# Fitting a nanobody to Replication factor A protein 3

How can a binder cover an oily patch of protein while accommodating the charges around it? This site on Replication factor A protein 3, from Chytridiomycetes, poses that problem: methionine, leucine and aromatic side chains lie beside lysine and aspartate. A structure prediction model supplies every structure and outcome here, and none comes from an assay.

The target sequence is: MNTPRVNSELIGNFKGKTVRIVGRVLSSMEDGTTILESSDGGQVKVKLTSTNGFQQDLYVEVIGKVESDMSIIESSTVEFGDAMDIDSYNKMVLLSLQFPDLF

The starting nanobody is: QVQLVQSGGGLVQAGGSLRLSCAASVRISSLLFIGWYRQAPGKQRELVADIIIGGILEYADSGKGRFTISRDNAKNTVYLQMNRLKPEDTAVYYCHAAWLEGIFQTAWGQGTQVTVSS

Numbering runs sequentially along each chain and follows no antibody scheme. Every change is made to the binder, and each trial is compared with the baseline, the best design up to that point.

## The helical face and neighboring strand

Briefly, what do F33D and F104W together mean for binding? They are predicted to impair it severely. In the baseline, binder F33 in CDR1 lies against target S88, K91 and L95, while binder F104 in CDR3 covers target S88, Y89 and M92. The variant cannot be placed on the target with confidence. Aspartate may be too polar for its spot, or tryptophan too bulky, but this trial cannot separate the two.

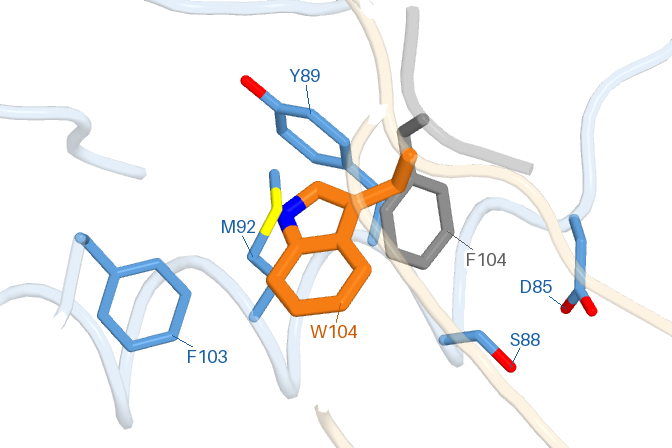
F104W, with the variant laid onto the earlier pose near target S88, Y89 and M92; old side chains are gray, new ones orange and target residues blue. Dashes in these pictures mark polar contacts in a single prediction; the description keeps to bonds found in a majority of the models.

What does F33Q alone do to affinity? It lowers the predicted affinity. Glutamine keeps no consistent hold on the target, where phenylalanine reached S88, K91 and L95. A flexible, polar side chain probably makes a poor substitute for a flat ring against leucine and the carbon stem of lysine.

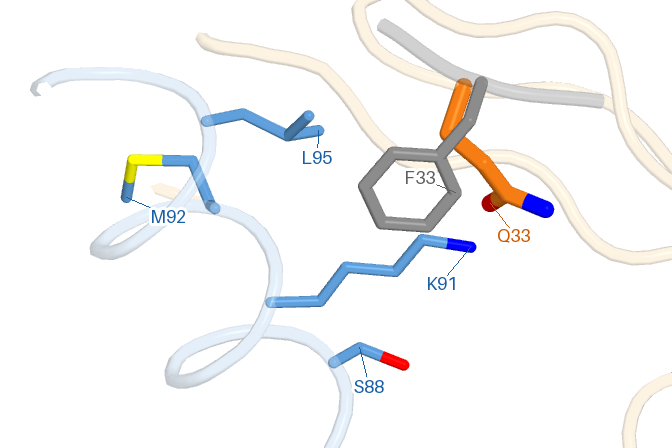
F33Q beside target S88, K91 and L95.

Does I103Y impair binding? No, predicted binding is left intact. The binder's isoleucine, in CDR3, only grazes target F80, whereas tyrosine rests against both V78 and F80 on the strand. There is evidently room for a ring, but the added contact brings no clear benefit, and the starting design remains the baseline.

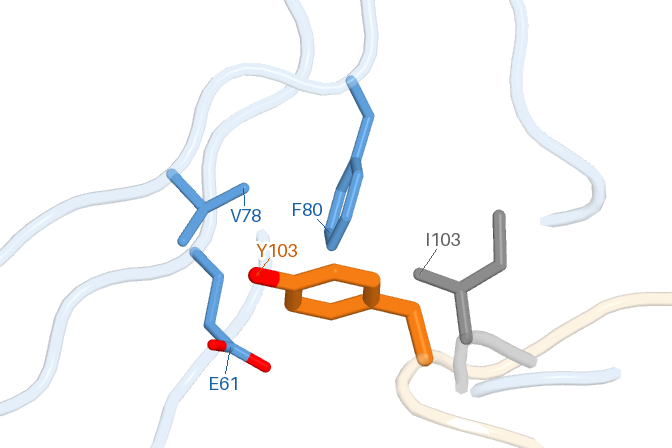
I103Y beside target V78 and F80.

## Around the target's C-terminal end

Does the variant with L32I and G54R bind more tightly than the baseline? Yes, it is predicted to. Isoleucine in CDR1 keeps leucine's contacts with target M92 and F103. In CDR2, glycine hardly reached target L102, but arginine lies along F99 and L102 and forms a salt bridge with D101. Binder I52 loses touch with target L95. Neither change can take sole credit, and both enter the baseline.

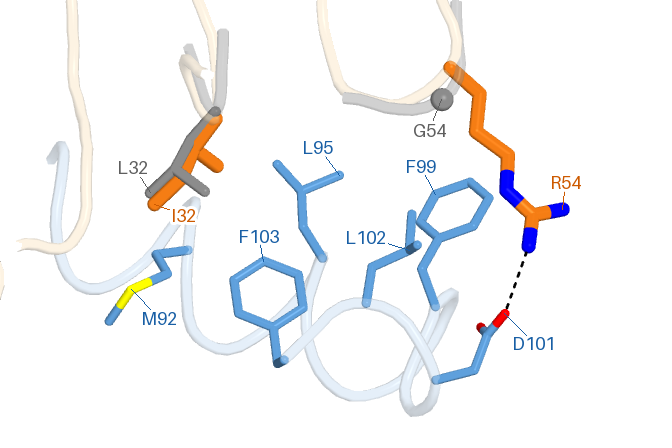
L32I and G54R among target M92, F99, D101, L102 and F103.

Do F33Y and H96N weaken or strengthen the association? The model says they weaken it. Tyrosine hydrogen-bonds to target S88 and still meets K91, but gives up L95. Binder H96 in CDR3 hydrogen-bonded to target D85 and S88, while the shorter asparagine only brushes S88. Binder R54 also loses target F99 and D101. New contacts, from binder I52 to target L95 and binder W108 to target D85, apparently do not compensate.

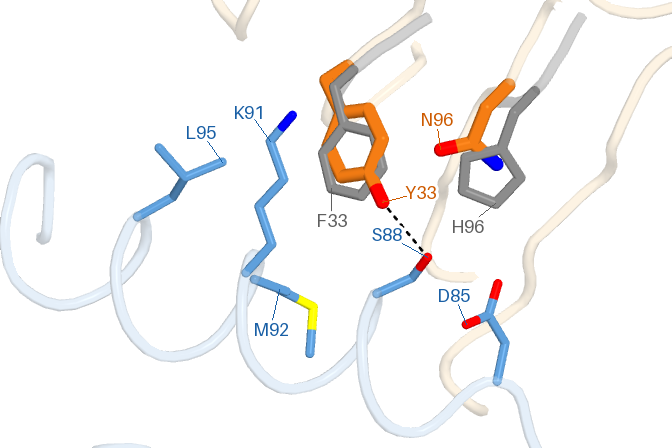
F33Y and H96N near target D85, S88, K91 and L95.

In short, how do S29F, I32L and I56K affect binding? They have no meaningful predicted effect. Binder position 29 makes no lasting contact with either side chain, and leucine at 32 meets target M92 and F103 as isoleucine did. Lysine at 56 trades contact with target F99 for a faint touch on Q98, while binder I52 regains target L95. These shifts may be minor or may cancel, and none is kept.

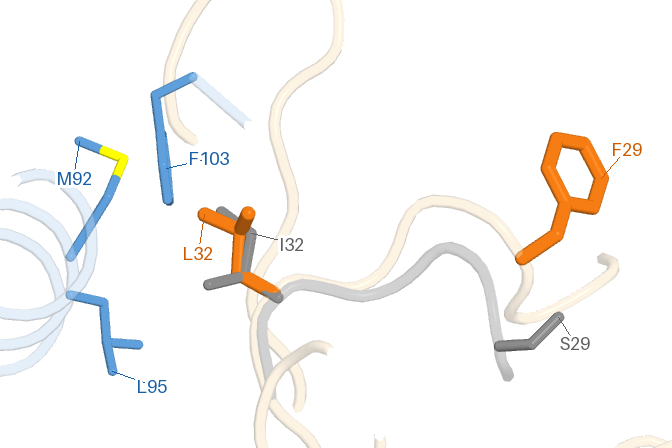
I32L and S29F, shown with target M92, L95 and F103.

What do I32W, H96K and L100Y do to affinity? They reduce it in the prediction. Tryptophan still meets target M92 and F103, and lysine makes a salt bridge with D85 and a hydrogen bond with S88. Tyrosine at 100, however, leaves target F103 to hydrogen-bond with E61. Binder R54 loses target F99 and D101, though binder I52 and I56 gain nonpolar contacts. Attractive new polar bonds do not guarantee a better overall fit.

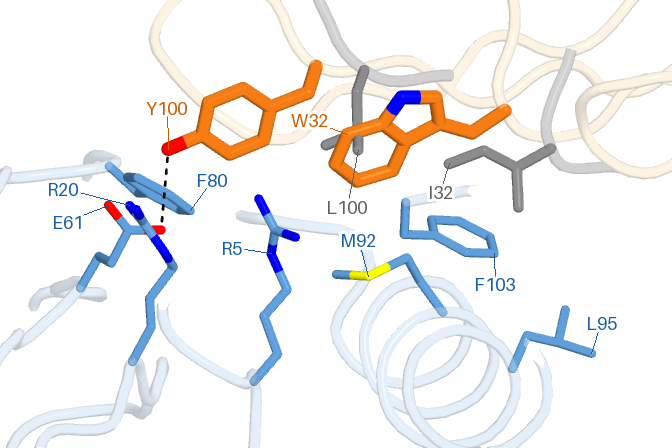
L100Y and I32W near target E61, M92 and F103.

Does I32A impair binding? Yes, binding is predicted to suffer. Alanine still touches target F103 but no longer reaches M92. Binder R54 also loses its salt bridge, while binder I52 regains target L95. Position 32 probably needs enough hydrocarbon to span both the methionine and the phenylalanine.

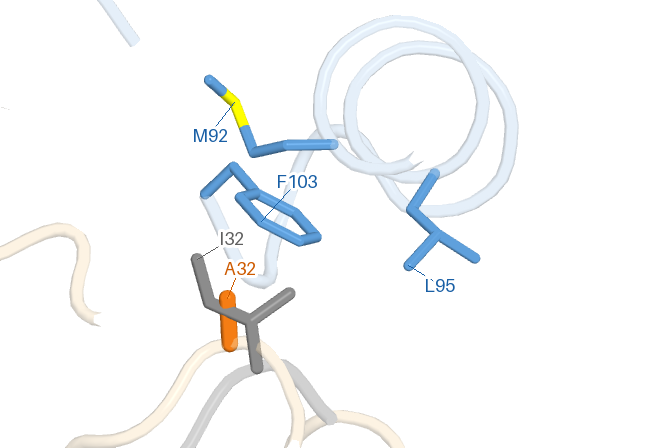
I32A beside target M92 and F103.

Does the variant with R54G and E101G bind more tightly? No, its computed binding is essentially unchanged. Glycine at 54 gives up target F99 and the D101 salt bridge, and scarcely reaches L102. Binder position 101 has no stable partner before or after. Unless E101G masks a loss, the arginine contributes less than its contacts suggest. The baseline stays as it is.

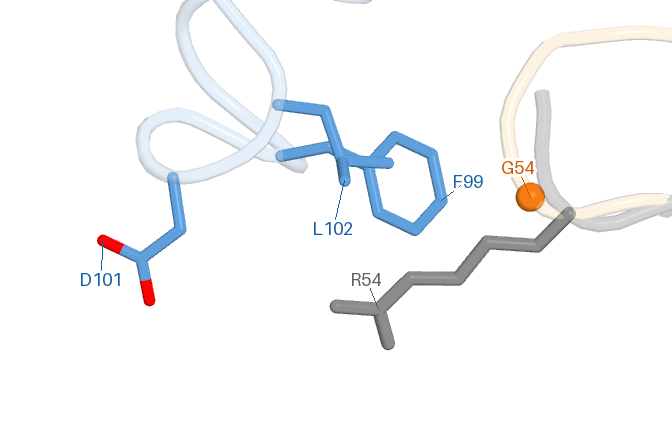
R54G near target F99, D101 and L102.

Does R54N weaken or strengthen the association? It is predicted to strengthen it. Asparagine keeps only target L102 of arginine's partners, and framework residue W108 of the binder gains a hydrogen bond to target D85. The contacts do not fully explain the result, though a compact polar residue may suit this loop. N54 joins I32 in the baseline.

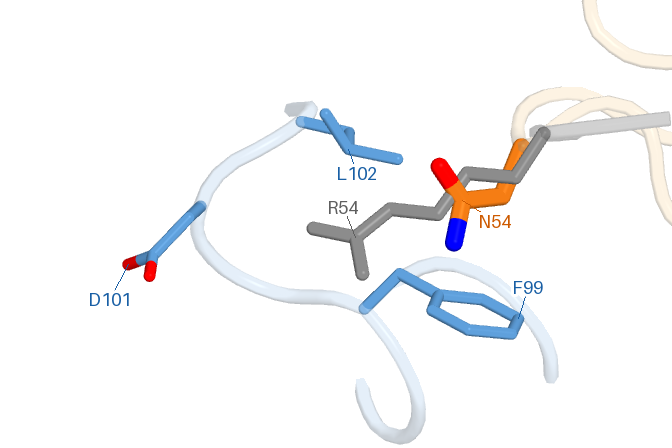
R54N near target F99, D101 and L102.

Briefly, what follows from I32L and N54P? Predicted binding is impaired. Both new residues keep their predecessors' partners, target M92 and F103 for position 32 and L102 for position 54. The losses lie nearby: binder I53 leaves target L102 and F103, and binder L100 leaves target F103. Proline's rigid backbone may reshape CDR2, although its effect is not isolated here.

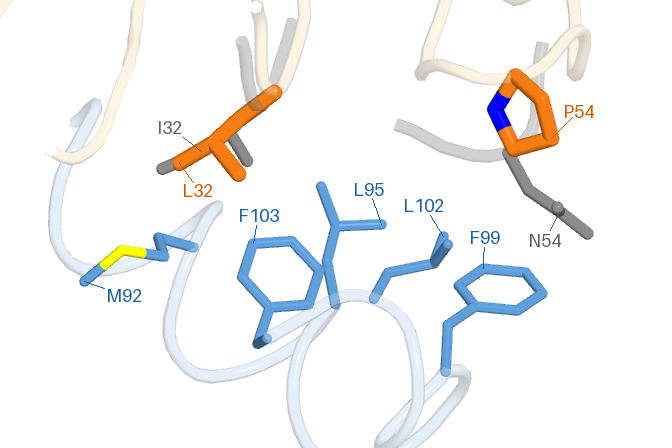
I32L and N54P among target M92, L102 and F103.

## Across the hydrophobic surface and its polar edge

What do F33L and I53T do to affinity? They lower the predicted affinity sharply. Leucine at 33 retains target K91 but loses S88 and L95. Threonine at 53 retains target L102 but loses F103. Each replacement is smaller than the original, so the pair probably leaves nonpolar surface uncovered in two places.

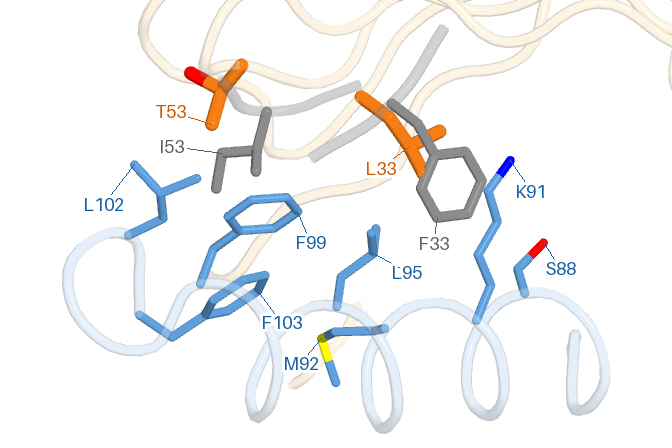
F33L and I53T with target S88, K91, L95, L102 and F103.

Do S29F, L57A and I103L impair binding? No, they are predicted to improve it. Binder positions 29 and 57 have no persistent target contact before or after. Leucine at 103 settles against target V78 and F80, where isoleucine only grazed F80. Meanwhile, binder N54 loses target L102 and binder I56 loses target F99. The strand contact is a plausible contributor, but tyrosine reached the same residues without benefit, so the cause remains uncertain. All three changes pass into the baseline.

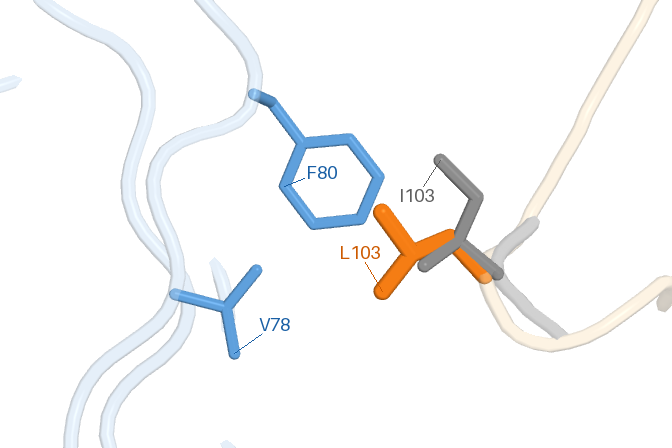
I103L beside target V78 and F80.

Does the variant with I32L, I52D and L103T bind more tightly? No, its modelled binding is far weaker. Position 32 keeps its partners. Isoleucine at 52 lay against target F99, while aspartate merely skims L95, and threonine at 103 keeps target F80 but loses V78. Binder F33 also loses target L95, and binder I53 loses target L102 and F103. A charge among these oily residues is a likely cause, though the threonine may share responsibility.

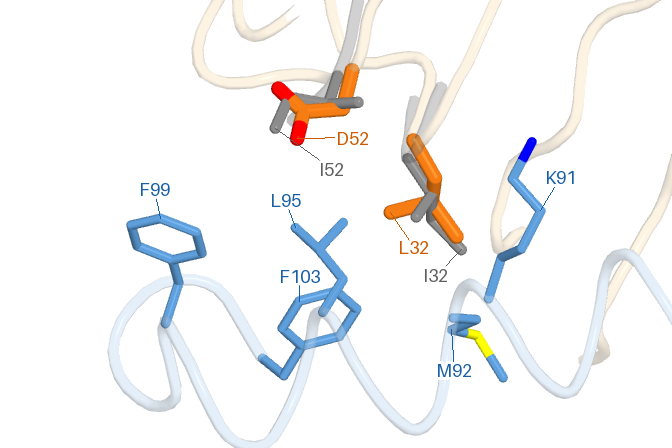
I32L and I52D near target M92, L95, F99 and F103.

Do L100R and T106R weaken or strengthen the association? They are predicted to weaken it greatly. In the baseline, binder L100 nestles against target M92 and F103, and binder T106 touches and hydrogen-bonds to target D85. With both arginines, no reliable bound arrangement emerges. Arginine might seem a natural partner for aspartate, but these long, charged side chains may crowd the interface or put charge against nonpolar surface.

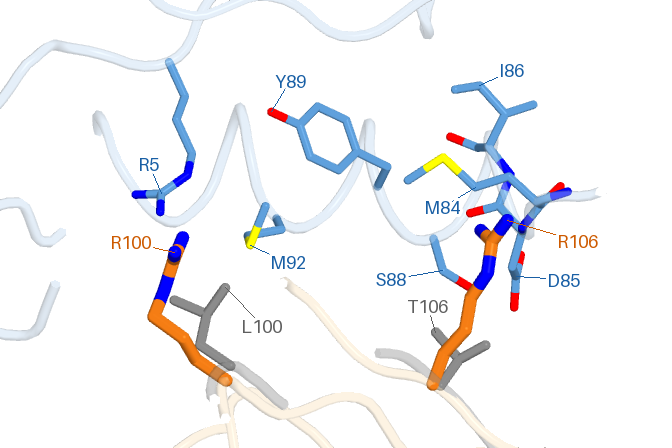
L100R and T106R, with the variant laid onto the earlier pose near target D85, Y89 and M92.

In brief, what do I32L, N54G and L103V mean for binding? The prediction is that they impair it. Leucine at 32 again keeps target M92 and F103. Asparagine at 54, which meets target F99 in this baseline, gives way to a glycine that hardly reaches L102, while binder I56 picks up F99. Valine at 103 loses both target V78 and F80, perhaps because it is too short. None of these changes is kept.

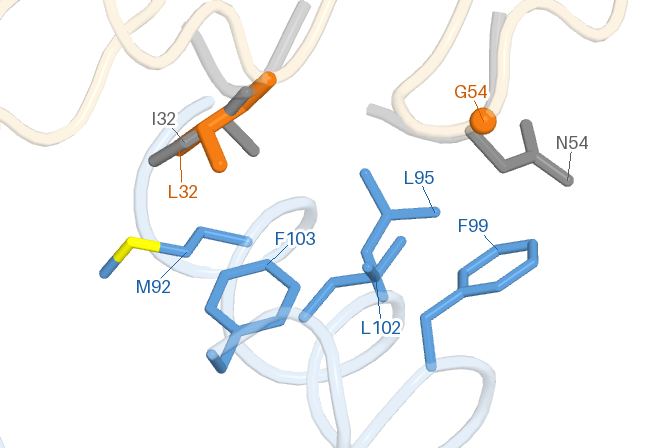
I32L and N54G near target M92, F99, L102 and F103.

## What this target wants from a binder

The best design carries S29F, L32I, G54N, L57A and I103L. It is predicted to bind far better than the starting nanobody, with a confidently modelled interface.

Its sequence is: QVQLVQSGGGLVQAGGSLRLSCAASVRIFSLIFIGWYRQAPGKQRELVADIIINGIAEYADSGKGRFTISRDNAKNTVYLQMNRLKPEDTAVYYCHAAWLEGLFQTAWGQGTQVTVSS

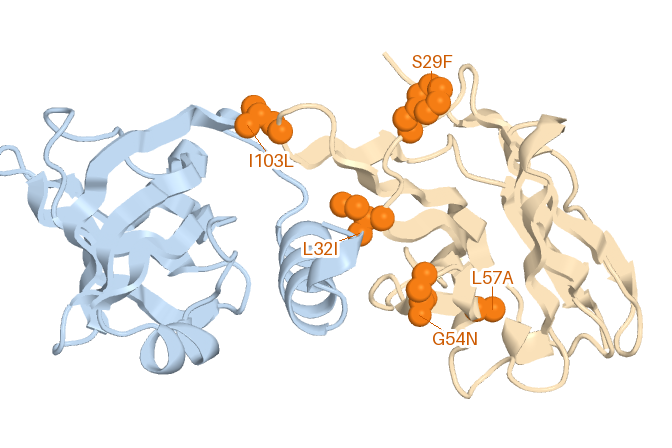
The whole final complex, with the target pale blue, the binder pale orange and side chains that differ from the start as orange spheres.

The predictions favor a broad hydrophobic surface on the binder. Phenylalanine at 33 covers target S88, K91 and L95, and every variant replacing it fares worse. Aliphatic side chains at 32 and 100 span target M92 and F103, while isoleucines at 52 and 53 cover target F99, L102 and F103. In CDR3, binder F104 meets target F80, M84, S88, Y89 and M92, and leucine at 103 reaches target V78 and F80.

Polar partners complete the modelled interface. Binder D50 and E58, never varied here, form salt bridges with target K91. Binder H96, T106 and W108 hydrogen-bond to target D85, with H96 also reaching S88. At position 54, the predictions prefer asparagine to arginine despite the lost salt bridge.

They disfavor alanine at 32 and glutamine at 33. With less certainty, because the changes came in groups, they also argue against charges at 33, 52 or 100, arginine at 106, proline at 54, and smaller side chains at 53 or 103. Above all, they favor keeping the nonpolar surface covered over adding polar bonds at its expense.